User: The target is ribose-5-phosphate isomerase A from Coxiella burnetii.

Target sequence: MSKNELKKAAAMEAIQFVKNVNIVGVGTGSTVNYFIDALAEIKHQIEGAVASSVATENRLKEHRIPVVDLNSVSNVDVYVDGADEFNKHFYLTKGGGGALTREKIIAAAAKRFICIVDESKQVDVLGQFPLPIEVIPMARSFVAREIVKLKGDPVYRQGFTTDNGNVILDIHNLTILNPVELEAILNNIPGVIANGLFAQQPADDLLIGTPAGVQLHHRK

Starting binder: GSKLMKLIEKVKKESKEYVAAKDYAGLLKLAQEAYFETMDMIQNDELDNKEEKIGIKFFGVLMKIIALLNLGTLNEEKFNEFVSDLDALIAEGQ

Backbone model:
């Protein structure tokens, strides 16, 4: 099976967890796009969707799935999103597409976070994929210098602006042995809005597309 | 053949031209554009699993040259290491 077939299989399996929920949080990326397409077939079983990006909002609207503002809902029942990396502890690296801040906000607001991935995203130690950090523009150089003190190698994502009007630094050369600790350290740097580590609030479930079928893993 | 491998070969060729011309601003722009283009390939599912691993390594190679250029510390030895790293990526993709 191709990588895209594995992604689609994981996304299709996630549909069973959002049937008859009121509000679904919807992530960003190619795996989530398969989920959005499948969600369209059951759109009258949900009250609405909260989008993690302008791109996700547009795709939901193309399917005529009701898009609601996070400020207008009391709860997000289930959040469905992909990842750039995951490990056996349900820790994630996210934000390769630049939507990490809204993704983290919705994941934190949701009662349950279901991560949909293909098996190629599994790593033993996070940091093979560069770690994105969303930074207020005036703080770009200051944050980069602080990252160097942490022995990371920051790269400015030139020409890119997040949906929030901010910039991204991608951190390279990390061996992330304590993702919870590093997530907190990075968020405490003035000018950092959010970072791509999802460890303080990891995924609750992993749906992993494999050639042998979709594997479901519960954190607890 | 692949789009990623063609990009790596382009960076190798043009980086030598920029260094020969002492055009370090041009080299920096080349490396930054290659970085963003590689990220786009990964995010748009244009790479198979082998190519994606090469692309992630390519990020590391590009990051090193970008850092050296931003610090003003690029020398002949470090540039030769950069070219050697690109050659290794090209060989891995064959």
């Amino acid at each position: 099976m191709s990588k895209n077939e594995l992604k689609k299989a994981a996304a299709m399996e996630a549909i069973q967890f959002v049937k008859n929920v009121n509000i679904v949080g919807v992530g960003t990326g190619s795996t989530v796009n398969y989920f959005i397409d499948a969600l369209a077939e059951i759109k009258h079983q949900i009250e609405g969707a909260v989008a993690s990006s302008v791109a996700t909002e547009n795709r939901l609207k193309e399917h005529r799935i009701p898009v609601v503002d996070l400020n207008s809902v009391s709860n997000v029942d289930v959040y469905v999103d992909g990842a750039d990396e995951f490990n056996k502890h349900f820790y994630l690296t996210k934000g390769g597409g630049g939507a990490l801040t809204r993704e983290k906000i919705i994941a934190a607001a949701a009662k349950r976070f279901i991560c949909i991935v293909d098996e190629s995203k599994q790593v033993d130690v996070l940091g093979q994929f560069p770690l994105p950090i969303e930074v207020i523009p005036m703080a770009r150089s200051f944050v980069a210098r602080e990252i160097v003190k942490l022995k990371g190698d920051p790269v400015y994502r030139q020409g890119f602006t997040t949906d929030n009007g901010n910039v991204i630094l991608d951190i390279h050369n990390l061996t992330i042995l304590n993702p919870v600790e590093l997530e907190a350290i990075l968020n405490n740097i003035p000018g950092v809005i959010a970072n791509g580590l999802f460890a303080q609030q990891p995924a609750d479930d992993l749906l992993i597309g494999t050639p042998a079928g979709v594997q479901l893993h519960h954190r607890k | 053949g692949s789009k990623l491998m063609k990009l790596i070969e382009k960076v190798k060729k043009e980086s030598k031209e920029y260094v020969a011309a002492k055009d370090y601003a041009g080299l920096l722009k080349l490396a930054q554009e290659a970085y963003f283009e590689t990220m786009d390939m990964i995010q748009n599912d244009e790479l198979d699993n082998k190519e994606e691993k090469i692309g992630i390594k390519f990020f590391g190679v590009l990051m090193k040259i970008i850092a050296l250029l931003n610090l003003g510390t690029l020398n002949e030895e470090k540039f030769n290491e950069f070219v050697s790293d690109l050659d290794a990526l090209i060989a891995e993709g064959q």

All structures and binding effects here are computed, not measured. What does Q43R+D45A do?

Expert: The predicted effect is negative, so the start remains the running best. Binder Q43, in helix 2, hydrogen-bonds to target D84 and the G97 backbone while lying against G96 and G97. Binder loop residue D45 forms a salt bridge with target K7 and a hydrogen bond with S30. Alanine can make neither, and arginine may fit poorly against the glycines, but the variant has no reliable pose to show which matters.

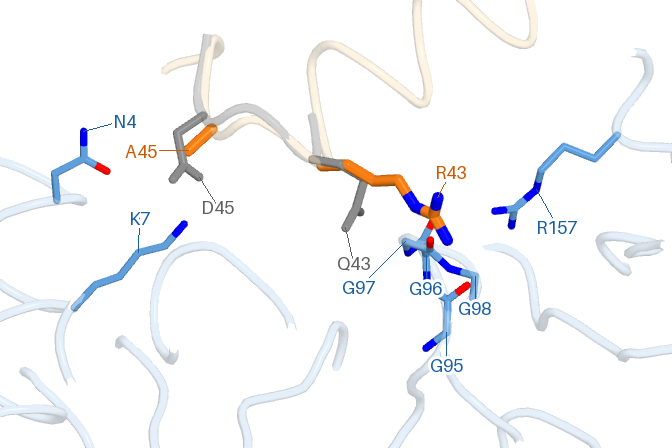
Q43R+D45A laid onto the earlier pose, with old side chains gray, new ones orange and target residues, including K7, G96 and G97, blue. Here and below, any dashes link polar atoms that lie close in one sampled model; the description keeps to bonds found in a majority of the models.

User: What about Y35Q+I56H?

Expert: This design ranks lower. Binder Y35, in helix 2, rests on target strand residues V155, D170 and H172 and hydrogen-bonds to the latter two. Binder I56, in helix 3, only grazes target Q128 and F129. The variant's placement is uncertain. Losing the tyrosine's ring and hydroxyl is a plausible cause, though I56H may contribute.

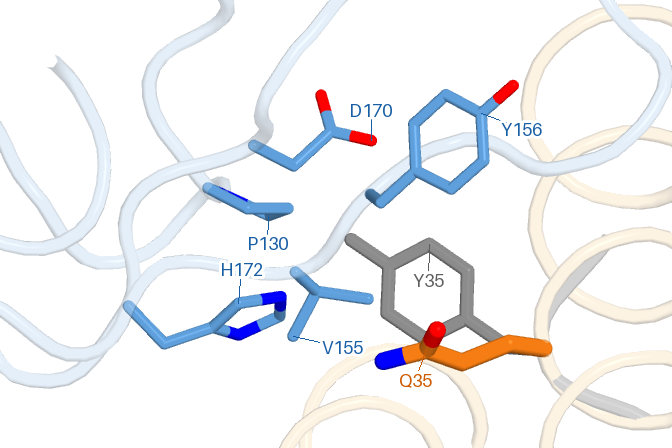
Y35Q laid onto the earlier pose, near target V155, D170 and H172.

User: And M39W?

Expert: It is expected to be a weaker binder. M39, in binder helix 2, fits against target loop residues G96 and F129. No dependable pose emerges with tryptophan, whose rigid rings may be too bulky for a space that suits flexible methionine.

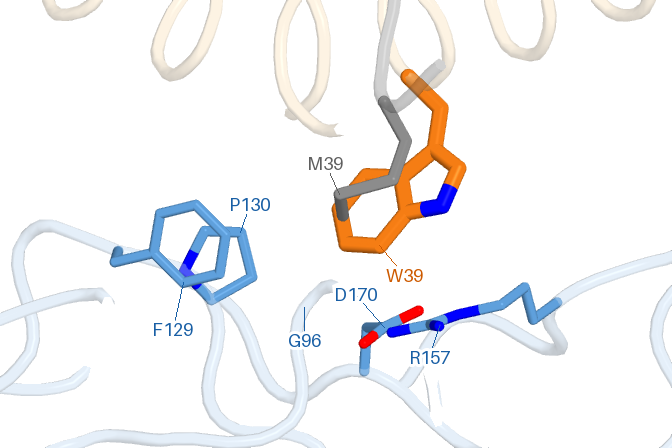
M39W with target G96, F129 and R157.

User: How does L47I+A67I fare?

Expert: It ranks higher and becomes the running best. In the binder's loop, L47 has a backbone hydrogen bond to target K3, whereas I47 only brushes that residue. In binder helix 3, A67 has no lasting target contact, while the larger I67 just reaches target D153 and P154. That reach may help, but these light contacts do not settle which edit is responsible.

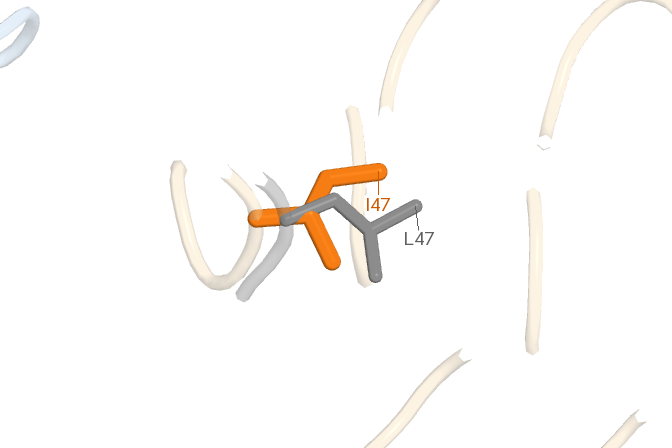
L47I, with no target residue near enough to draw.

User: What happens with F59L?

Expert: The predicted effect is strongly positive, and the edit is carried forward. F59, in binder helix 3, lies against target P130 and H172; leucine keeps only P130. Fewer contacts do not explain a gain by themselves, but a smaller hydrophobic side chain may let the helix settle more comfortably.

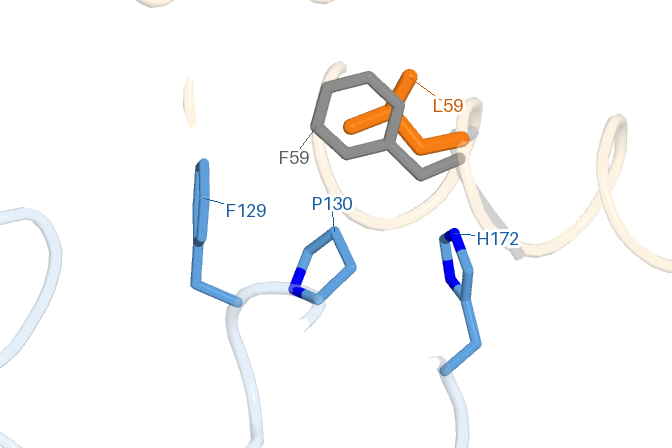
F59L beside target F129, P130 and H172.

User: What about Y35K+E52W?

Expert: This design ranks far lower and cannot be placed reliably. Binder Y35K removes the ring and hydroxyl that engage the target's V155, D170 and H172 patch. E52W, in binder helix 3, removes the carboxylate that pairs with target K3 and K121. Either loss could account for the drop.

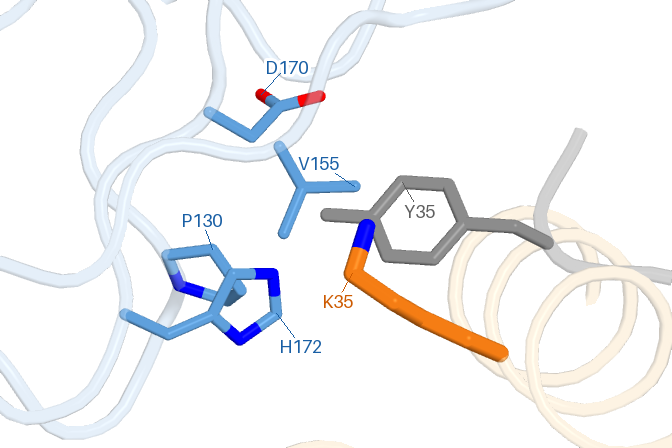
Y35K with target V155, D170 and H172.

User: And Q32S+E52D?

Expert: A weaker binder is expected. At binder position 32, in helix 2, serine still touches target Q158 as glutamine does. Binder D52 keeps the salt bridge to target K3 but loses K121, perhaps because aspartate is shorter. Elsewhere, binder N49 loses its hydrogen bond to target S120, while binder F36 gains contact with target R157. The lost polar links may outweigh that gain, though neither edit is isolated.

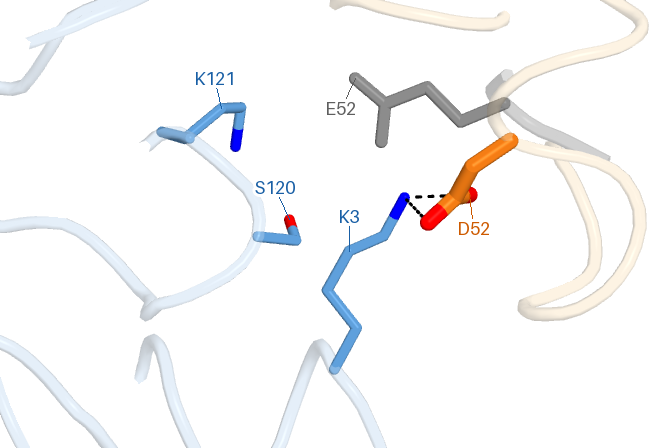
E52D near target K3, S120 and K121.

User: What does N49S+E52R do?

Expert: It ranks about the same, so the running best stays. Binder N49, in helix 3, leans on target K3 and hydrogen-bonds to S120; serine only skims both. Binder R52 replaces the salt bridges with a positive charge close to target K3 and K121. However, it also lies along K121 and hydrogen-bonds to the target's D84 backbone, which may offset the repulsion.

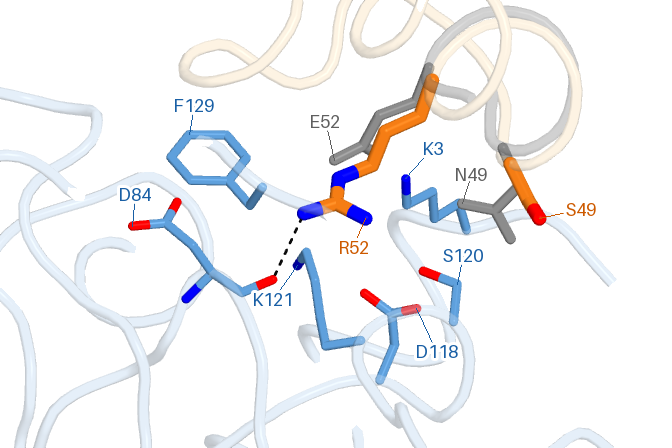
N49S+E52R with target K3, D84, S120 and K121.

User: How about E52K alone?

Expert: The predicted effect is strongly negative. Binder E52's attraction to target K3 and K121 is gone, and no trustworthy pose results. Charge reversal alone is an incomplete explanation, since arginine is tolerated alongside N49S. Lysine may be unable to make arginine's compensating contacts.

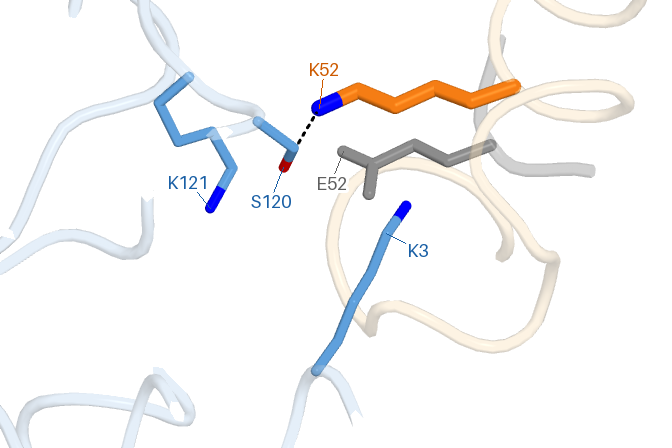
E52K beside target K3, S120 and K121.

User: What comes of Q32V+I66T?

Expert: This is expected to be a much weaker binder. Binder Q32 rests against target Q158, and I66, in binder helix 3, lightly touches target V155. Valine is less favorable in a helix than glutamine, and threonine is less hydrophobic than isoleucine. With the new pose unresolved, those modest contacts do not explain so large a drop.

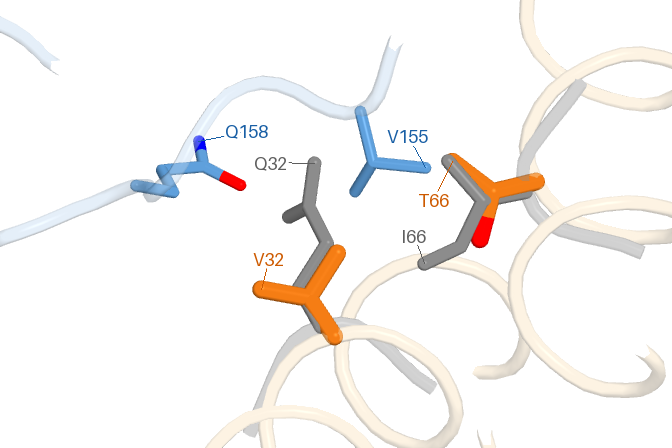
Q32V+I66T with target V155 and Q158.

User: And F36N+I47L?

Expert: The design ranks higher, and both edits enter the running best. In binder helix 2, F36 lies against target F160, whereas N36 uses its amide to hydrogen-bond to the backbone of target loop residue Q158. Returning to binder L47 restores the backbone hydrogen bond to target K3, and binder D45 gains contact with target N4. Either hydrogen bond could help, so the credit stays with the pair.

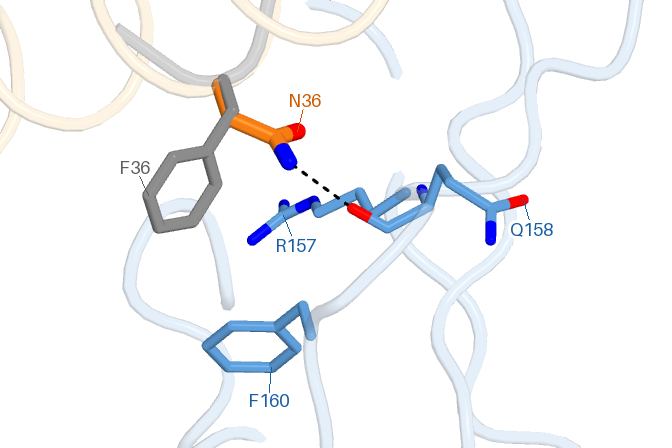
F36N near target R157, Q158 and F160.

User: What about L59I+M63Y?

Expert: It ranks far lower. In binder helix 3, L59 sits against target P130, while I59 only grazes P130 and H172. Binder Y63 keeps M63's contacts with target D153, V155 and H172 and adds a hydrogen bond to D153. Binder I67 gains contact with target V155, but binder M39 loses target R157. The altered shapes may disturb how the helices sit, despite the added hydrogen bond.

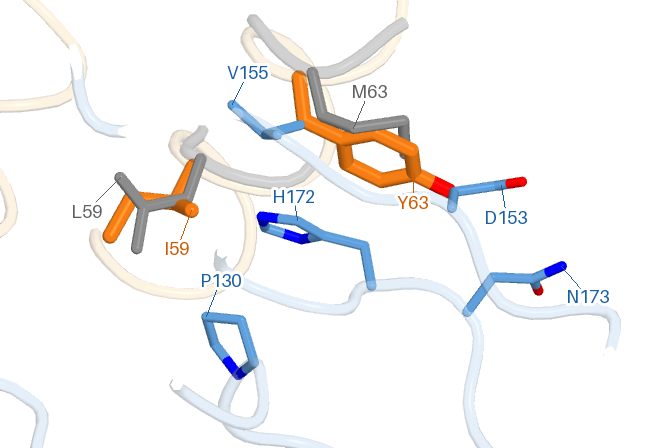
L59I+M63Y with target P130, D153, V155 and H172.

User: How does L47Q compare?

Expert: Predicted binding is essentially unchanged, and L47 stays. Binder Q47 loses the backbone hydrogen bond to target K3 and hardly touches it. Binder D45 loses its contacts with target N4 and K7, including the salt bridge, while binder E46 gains packing and a hydrogen bond with N4. The loop seems able to trade one set of polar contacts for another.

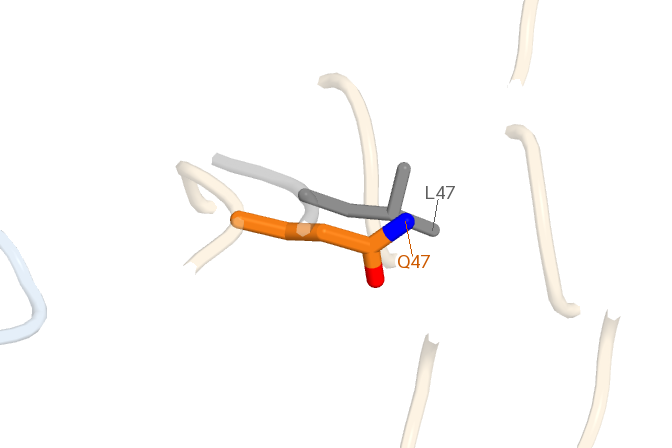
L47Q, with no target residue close enough to show.

User: What does G1M+L71A do?

Expert: The predicted effect is neutral, and neither edit is kept. Binder position 1, at the chain's start, and position 71, in helix 3, make no persistent target contact before or after, which probably explains the tolerance.

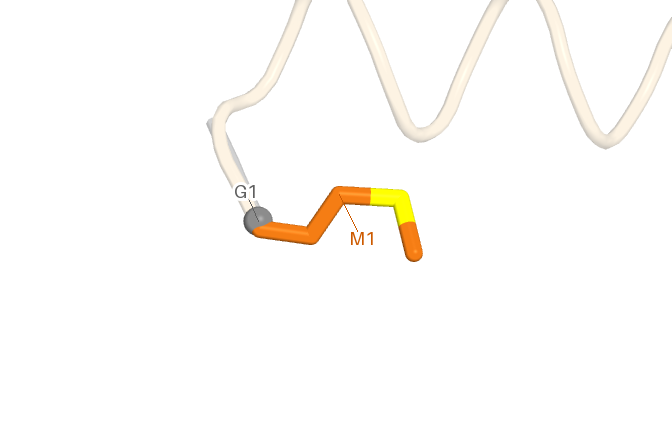
G1M, with no target residue within drawing range.

User: And M63L?

Expert: A much weaker binder is expected. Binder M63 spans target strand residues D153, V155 and H172, and the leucine variant has no convincing pose. Leucine is also hydrophobic but shorter and branched, suggesting that this surface needs methionine's reach and flexibility.

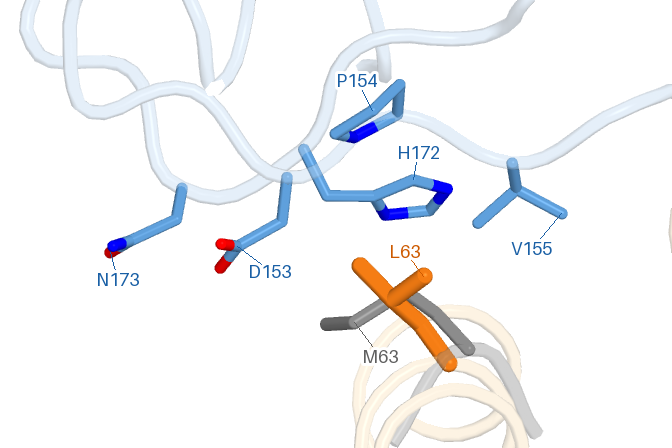
M63L beside target D153, V155 and H172.

User: Which design is best overall, and what does this target want from a binder?

Expert: The best carries F36N+F59L+A67I, with position 47 back to leucine. It ranks far higher than the start, and its interface is predicted with confidence.

Best design: GSKLMKLIEKVKKESKEYVAAKDYAGLLKLAQEAYNETMDMIQNDELDNKEEKIGIKFLGVLMKIIILLNLGTLNEEKFNEFVSDLDALIAEGQ

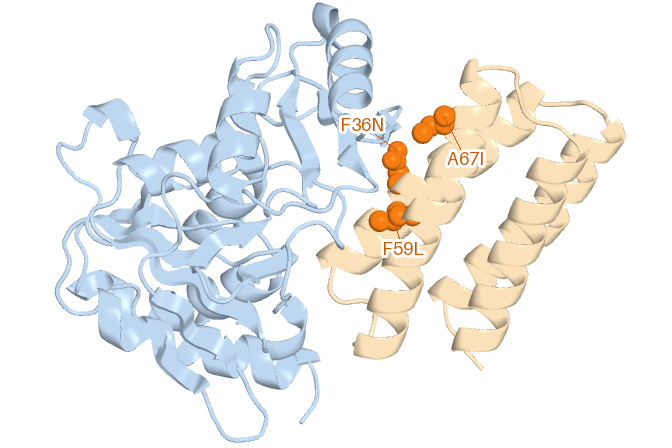
The whole complex, with the target pale blue, the binder pale orange and side chains that differ from the start as orange spheres.

The predictions favor closely fitted hydrophobic side chains, and single edits give the clearest evidence. They favor leucine over phenylalanine at binder 59 against target P130, methionine over leucine at 63 across target D153, V155 and H172, and methionine over tryptophan at 39 against target G96 and F129.

Around these, they favor glutamate at binder 52, reaching both target K3 and K121. Paired edits give less direct support for binder Y35 bonding to target D170 and H172, binder Q43 at target D84 and G97, binder Q32 and N36 at target Q158, and binder I67 near target D153. Binder positions 1, 47 and 71 appear more forgiving.

They argue against lysine at 52, against replacing Y35 with glutamine or lysine in the pairs tried, and against assuming that more bulk, a similar hydrophobic residue or an extra hydrogen bond will improve the fit.